# Substitutions in a minibinder against phosphopantetheine adenylyltransferase

Target sequence: MKIAIYPGSFNPFHKGHLNILKKAILLFDKVYVVVSKNVNKSLDPDLQSRVENIKNLIKDFSNVEIIINENKLTTTIAKELNACFIIRGLRSQADFEYEIKYYDGFKSLDPNIEVVYFISDYDKRSLSSTILREIEFYKK

Starting binder sequence: SLTEEEKEMLILKGFLDQMTGDEPKVQREAKKGFDKYEKRFDKAKSRSERRKVVDEFKRFLKSL

Predicted starting complex, target first:
């Protein structure tokens, strides 16, 4: 059984993330969307709304499940879920250079884990959780 | 030419630099640990001692 995790803060989960997830569900028997809790605040008041947003976007996928990561390393979560695969997205050359270093670390900590990279579709590459949060912050 | 221990420390440093945003509490603990283990690594006087430092740091990271 091929199990993968798709980790991120997903703040918010947007069409770019969904694009990557749709590709991943074609390859794996089970995909866990692992949502990182924001521990820079004592409480993460946005967590429930982030999870609800993801639930709404994935409700038609029978092999996708949401897991909350409160304070564990990504490789630890993968091991606890019996997942040998970590899903990542690539939008640019800068992402690729960033992701190679991250990949080397994953392999250094657990050589039995593989990382699967999906290239974002062209029309999704400009999407950013940071920009979306900034837009939301300046709304009333 | 870098030793295996030196390569592994550079890989782990690069890994920690990339952790921003996804695992905030784990990131802070991992970076604190890196500072401690890097100092021990730099002070180590043998390759065997450096291997021990790298292995201990990896075990620390896996415990997070």

The target is phosphopantetheine adenylyltransferase from Mycoplasma capricolum subsp. capricolum, and the binder is a three-helix protein of 64 residues. The site combines a helical face of the target, from Tyr98 to Leu109, with the nearby segments around Val39 and Leu73. The binder's first helix lies along that face, its second meets the target's loops, and its third reaches target Leu109.

Binding is never measured here, and all structures and outcomes are computed predictions. Each design is made from the running best, initially the starting sequence, and compared with it.

## Lys25Glu and Lys58Thr

Binder Lys25, in the second helix, rests against target Val39, while Lys58, in the third, hydrogen-bonds to target Ser108 and touches Leu109. With Lys25Glu and Lys58Thr, the design ranks far worse and has no reliable placement on the target. Glutamate may be repelled by target Glu70, or threonine may be too short to reach Ser108, but the effects cannot be separated.

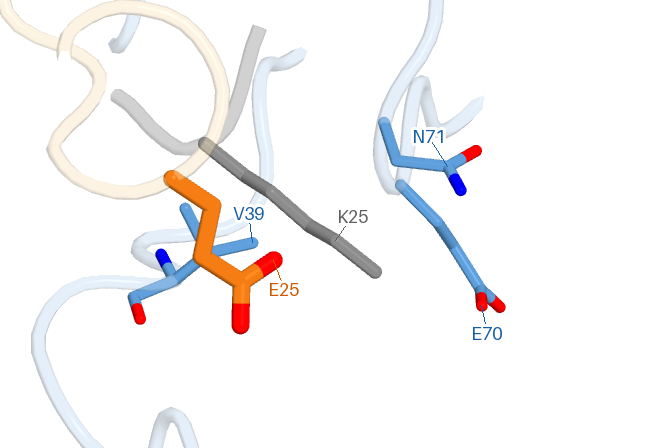
Lys25Glu overlaid on the earlier pose near target Val39, Glu70 and Asn71, with the old side chain gray, the new one orange and target residues blue. The close-ups each come from a single predicted structure, whose polar contacts are dashed; a bond that most other predictions lack is treated as absent in the text.

## Phe15Ile

Phe15, in the binder's first helix, sits among target Leu73, Tyr102, Gly105, Phe106 and Leu109. Replacing it with isoleucine is predicted to be very harmful, leaving the binder's position uncertain. Because glycine lacks a side chain, target Gly105 probably leaves a hollow that a flat ring fills better than a shorter, branched group.

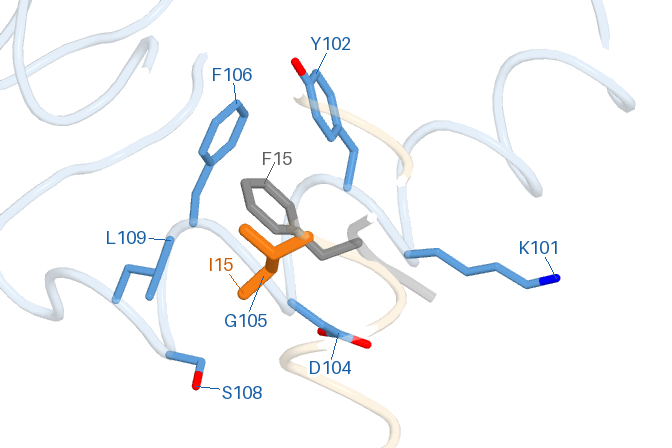
Phe15Ile overlaid on the earlier pose, with target Tyr102, Gly105, Phe106 and Leu109.

## Glu23His and Arg28Gln

The binder's loop residue Glu23 only grazes the target around Ser36, Asn69 and Thr74, and its second-helix Arg28 hydrogen-bonds to target Asn40. Glu23His with Arg28Gln ranks about the same and is not carried forward. His23 lies against target Glu70 and Asn71 and bonds to the Glu70 backbone, while Gln28 makes no lasting contact. The gain may offset the loss, or neither may matter much.

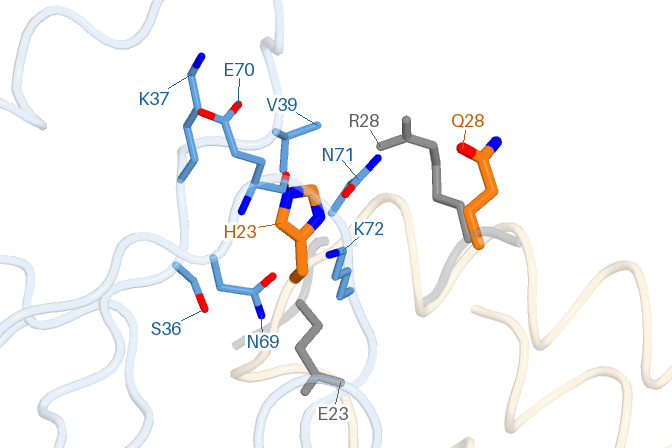
Glu23His and Arg28Gln, with target Ser36, Val39, Glu70 and Asn71.

## Leu12Val and Leu64Tyr

Binder Leu12, in the first helix, lightly touches target Ser108 and Leu109, and the terminal Leu64 hydrogen-bonds through its backbone to target Thr76. Together, Leu12Val and Leu64Tyr are predicted to be harmless but bring no gain, so the running best stands. Val12 still brushes Ser108, and Tyr64 keeps the Thr76 bond while adding a backbone-to-backbone bond with target Leu73. Such bonds do not use the side chain, which may help explain why tyrosine is tolerated.

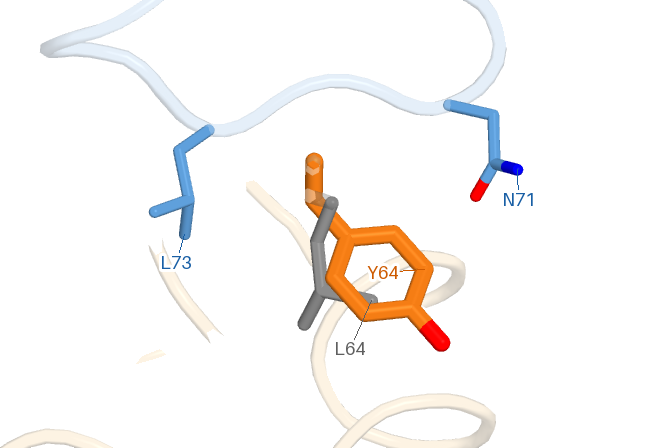
Leu64Tyr beside target Asn71 and Leu73.

## Gly14Glu and Phe15Val

This design pairs Gly14Glu, at a first-helix position that skims target Lys101, with Phe15Val, which removes the ring lying over target Gly105. It ranks far worse, and no dependable complex emerges. The isoleucine result suggests that losing the ring is sufficient explanation, although the glutamate may contribute.

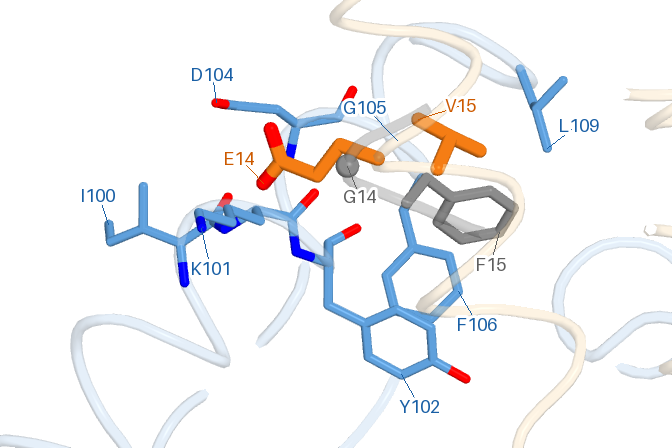
Gly14Glu and Phe15Val overlaid on the earlier pose, with target Lys101, Tyr102, Gly105 and Phe106.

## Gly21Arg and Glu23Asn

Gly21, near the end of the binder's first helix, has only faint contact with target Ser9, and binder Glu23 is similarly loose beside target Thr74. With Gly21Arg and Glu23Asn, the design ranks better and becomes the running best.

Arg21 forms a salt bridge with target Asp95, leans on Tyr98 and bonds through its backbone to Ser9, although it also approaches the like charge of target Arg91. Asn23 hydrogen-bonds to target Thr74, and binder Met19 gains contact with target Tyr102. Giving loosely engaged positions specific polar partners plausibly explains the gain, but neither substitution can be credited alone.

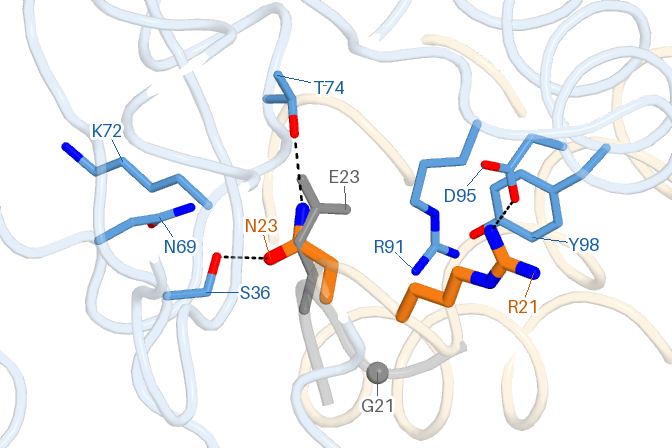
Gly21Arg and Glu23Asn, with target Thr74, Arg91, Asp95 and Tyr98.

## Leu12Ile and Gln18Ile

In the binder's first helix, Leu12 now touches target Leu109, while Gln18 lies against target Tyr98, Lys101 and Tyr102 and bonds through its backbone to Tyr98. Changing both to isoleucine is predicted to be very harmful, and the binder cannot be placed with confidence. Isoleucine branches close to the backbone and may fit poorly, particularly where it replaces a flexible side chain with a polar tip.

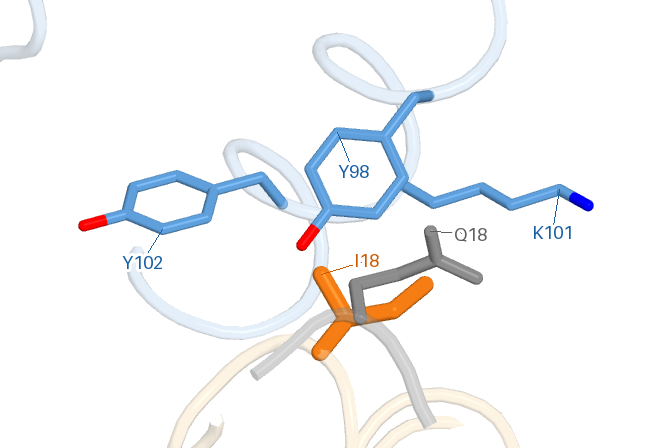
Gln18Ile among target Tyr98, Lys101 and Tyr102.

## Arg21Gly and Asp22Phe

Binder Arg21 pairs with target Asp95. Its neighbor Asp22 forms a salt bridge with target Arg88, touches and hydrogen-bonds to Tyr102, and bonds through its backbone to Ser36. The design carrying Arg21Gly and Asp22Phe ranks far worse, with no well-defined arrangement on the target. It removes the charges behind both salt bridges and puts a bulky ring at a polar position, either of which could be responsible.

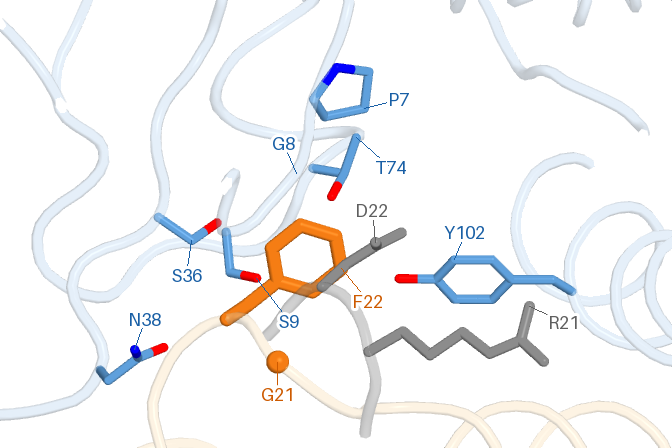
Arg21Gly and Asp22Phe overlaid on the earlier pose, with target Ser9, Ser36 and Tyr102.

## Val26Leu

Val26, in the binder's second helix, nestles against the target loop of Asn71, Lys72 and Leu73. Leucine here ranks far worse and yields no trustworthy contacts. Since both residues are hydrophobic, the likely difficulty is size or shape.

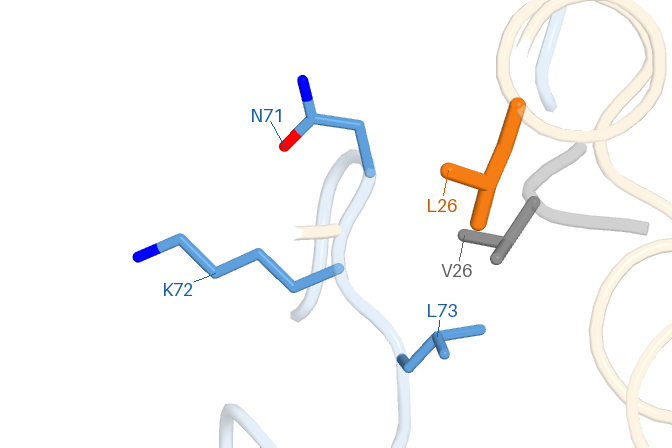
Val26Leu against target Asn71, Lys72 and Leu73.

## Leu64Gln

In the running best, the binder's terminal Leu64 makes only glancing contact with target Asn71. Leu64Gln is predicted to be very harmful, and the docking becomes uncertain. The contacts do not explain this, though the earlier tolerance of tyrosine may indicate a preference for a large, mostly nonpolar residue.

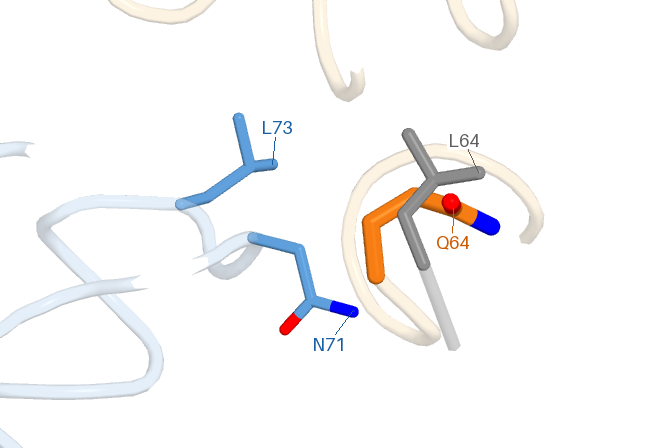
Leu64Gln near target Asn71 and Leu73.

## Leu61Ile

Binder Leu61 reaches from the third helix to target Leu109. Exchanging it for its isomer isoleucine gives a design that ranks far worse and lacks a settled position. Moving the branch toward the backbone may spoil the fit against Leu109 or between the binder's own helices.

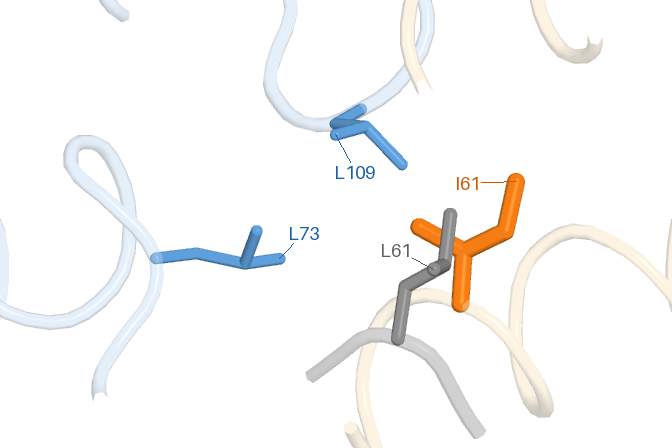
Leu61Ile with target Leu73 and Leu109.

## Asp22Leu

Asp22Leu replaces the binder carboxylate that engages target Arg88 and Tyr102, this time leaving binder Arg21 in place. The substitution is predicted to be very harmful, with no convincing complex. Leucine's side chain can form neither a salt bridge nor a hydrogen bond, so this result and the one with phenylalanine suggest that those polar links matter.

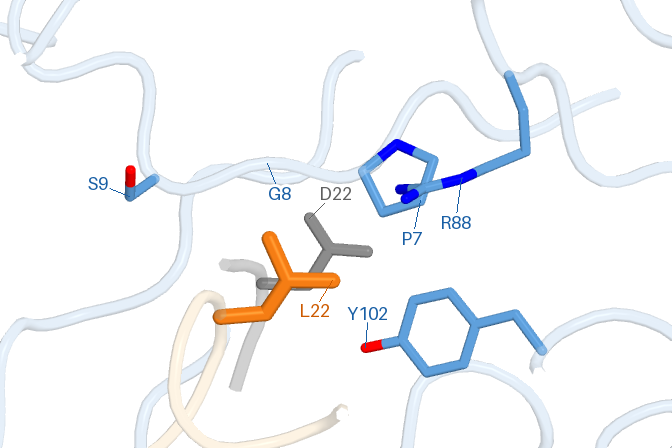
Asp22Leu with target Ser9, Arg88 and Tyr102.

## Phe15Val and Leu61Met

Binder Phe15 and Leu61 both touch target Leu109, and the ring also meets Tyr102, Gly105 and Phe106. Combining Phe15Val with Leu61Met ranks far worse, and the interface is left unresolved. This agrees with the earlier losses of the ring and says little about methionine itself.

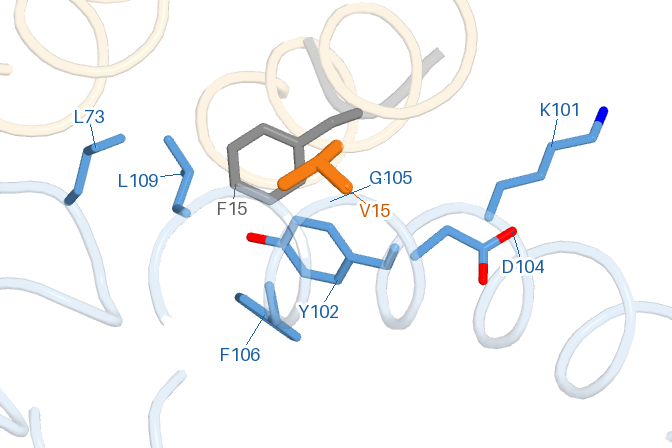
Phe15Val overlaid on the earlier pose, with target Tyr102, Gly105, Phe106 and Leu109.

## Glu8Gly and Pro24Leu

Glu8, in the binder's first helix, just reaches target Ser108, and Pro24, at the start of its second, grazes target Asn38. Glu8Gly with Pro24Leu is predicted to be very harmful, giving no reliable placement. Such marginal contacts do not account for the result. Glycine may loosen the first helix, or the proline may be needed to set the turn into the second.

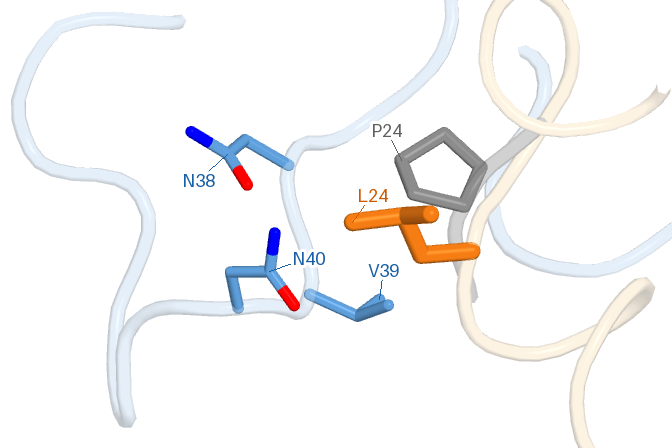
Pro24Leu near target Asn38, Val39 and Asn40.

## Lys62Tyr

Lys62, in the binder's third helix, lies against target Leu109 and hydrogen-bonds to its backbone. With tyrosine in its place, the design ranks far worse and its position on the target is unclear. A rigid ring probably cannot present a hydrogen-bond donor to that backbone as the flexible lysine does.

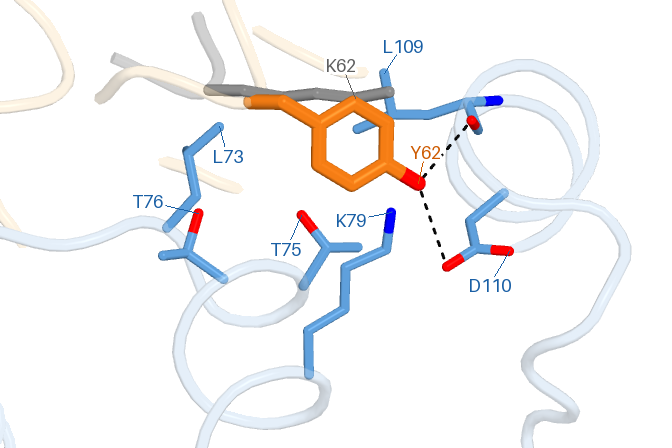
Lys62Tyr with target Thr76, Lys79, Leu109 and Asp110.

## Gln18Arg and Lys62Arg

Arginine replaces both binder Gln18, which lies across target Tyr98, Lys101 and Tyr102, and binder Lys62, which bonds to the backbone of target Leu109. The pair is predicted to be helpful, and this design becomes the running best.

Arg18 keeps the glutamine's contacts and adds a hydrogen bond to the Tyr98 backbone, despite the nearby positive charge of Lys101. Arg62 retains the bond to Leu109 but no longer packs against it. Elsewhere, binder Leu64 regains its bond to target Thr76, while binder Met19 loses contact with target Tyr102 and binder Arg21 its bond to target Ser9. Long, flexible donors appear to suit these backbone oxygens, although the contribution of each arginine is unknown.

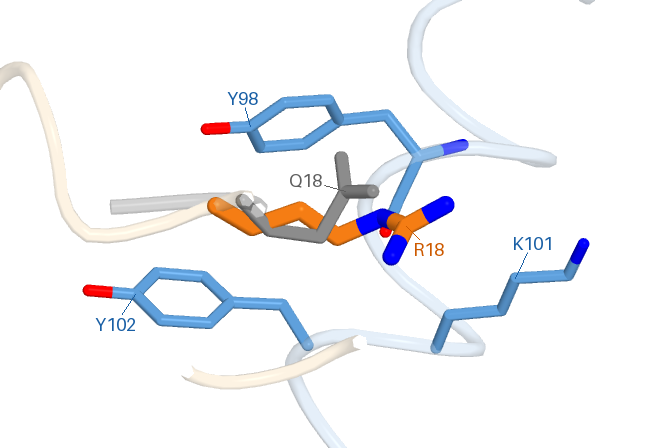
Gln18Arg among target Tyr98, Lys101 and Tyr102.

## Lys25Gly

Binder Lys25 now rests on target Val39 and Asn71. Removing its side chain with Lys25Gly ranks better, and the substitution is carried forward. Gly25 only skims the target's loops, but binder Met19 gains packing against target Thr74, Tyr102 and Phe106, and binder Arg21 is no longer close to target Arg91. In exchange, binder Phe15 loses contact with target Leu73, and the backbone of binder Arg18 loses its bond to target Tyr98.

Less bulk at position 25 may let the binder settle more favorably. That reading is compatible with the earlier design containing glutamate, which kept a sizable side chain here and also altered position 58.

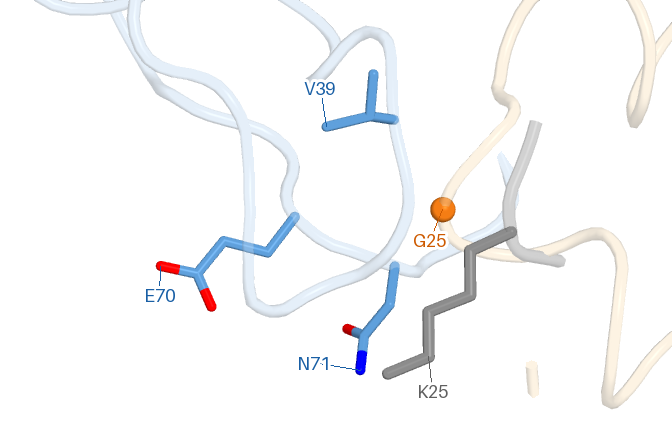
Lys25Gly beside target Val39, Glu70 and Asn71.

## Glu8Gln and Val26Leu

Binder Glu8 now has no persistent contact with the target, while Val26 still meets target Asn71, Lys72 and Leu73. The design with Glu8Gln and Val26Leu ranks far worse. Gln8 remains unengaged and Leu26 touches the same loop, while target Leu73 gains contact with binder Phe15 and loses it with binder Leu64. These shifts hardly explain so large a drop, but the earlier result for Val26Leu alone makes leucine the likelier cause.

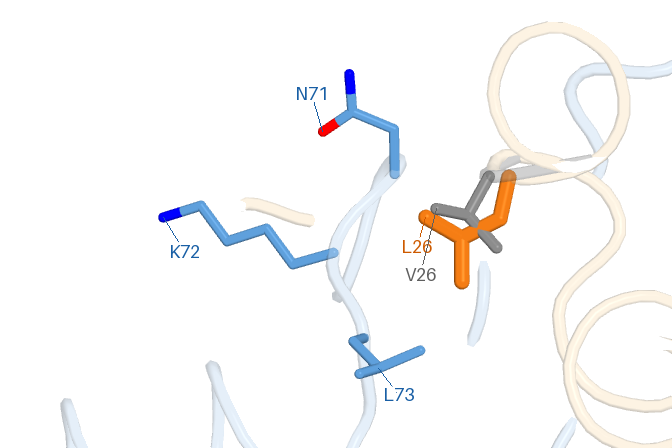
Val26Leu with target Asn71, Lys72 and Leu73.

## The final design and what the target favors

The best design overall carries Gln18Arg, Gly21Arg, Glu23Asn, Lys25Gly and Lys62Arg. It ranks far better than the start, and its interface is predicted with confidence.

Final binder sequence: SLTEEEKEMLILKGFLDRMTRDNPGVQREAKKGFDKYEKRFDKAKSRSERRKVVDEFKRFLRSL

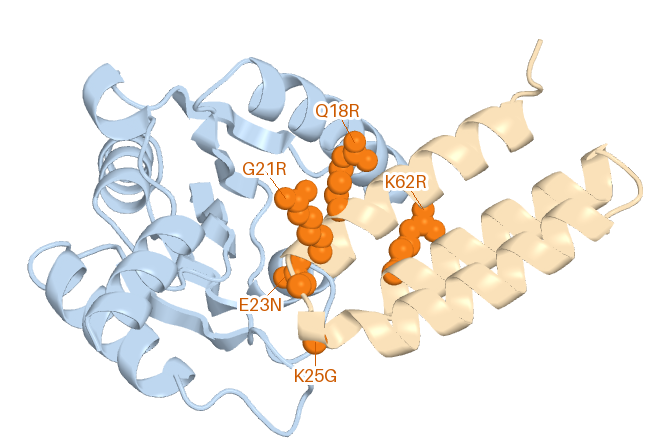
The whole final complex, with the target pale blue, the binder pale orange and the side chains that differ from the start as orange spheres.

The predictions favor a closely fitted hydrophobic center. An aromatic ring at binder position 15 covers target Gly105 and its neighbors, Met19 lies among target Leu73, Thr74, Tyr102 and Phe106, and a compact valine at 26 meets the target loop from Asn71 to Leu73. Binder Leu12, Lys58 and Leu61 gather around target Leu109, while binder Ile11 rests on target Asp104.

Around that center, they favor matched polar groups: an aspartate at binder position 22 for target Arg88 and Tyr102, and long hydrogen-bond donors at 18 and 62 for the backbones of target Tyr98 and Leu109. Binder Asn23 ends up bonded to target Ser36 and Asn69, whereas Arg21, introduced with it, is not among the final design's main contacts. Glycine is preferred to lysine at position 25.

The predictions argue against smaller branched residues at 15, nonpolar residues at 22, tyrosine at 62 and glutamine at 64. They also disfavor Val26Leu and Leu61Ile, which suggests that on this surface the shape of a hydrophobic side chain matters as well as its chemistry.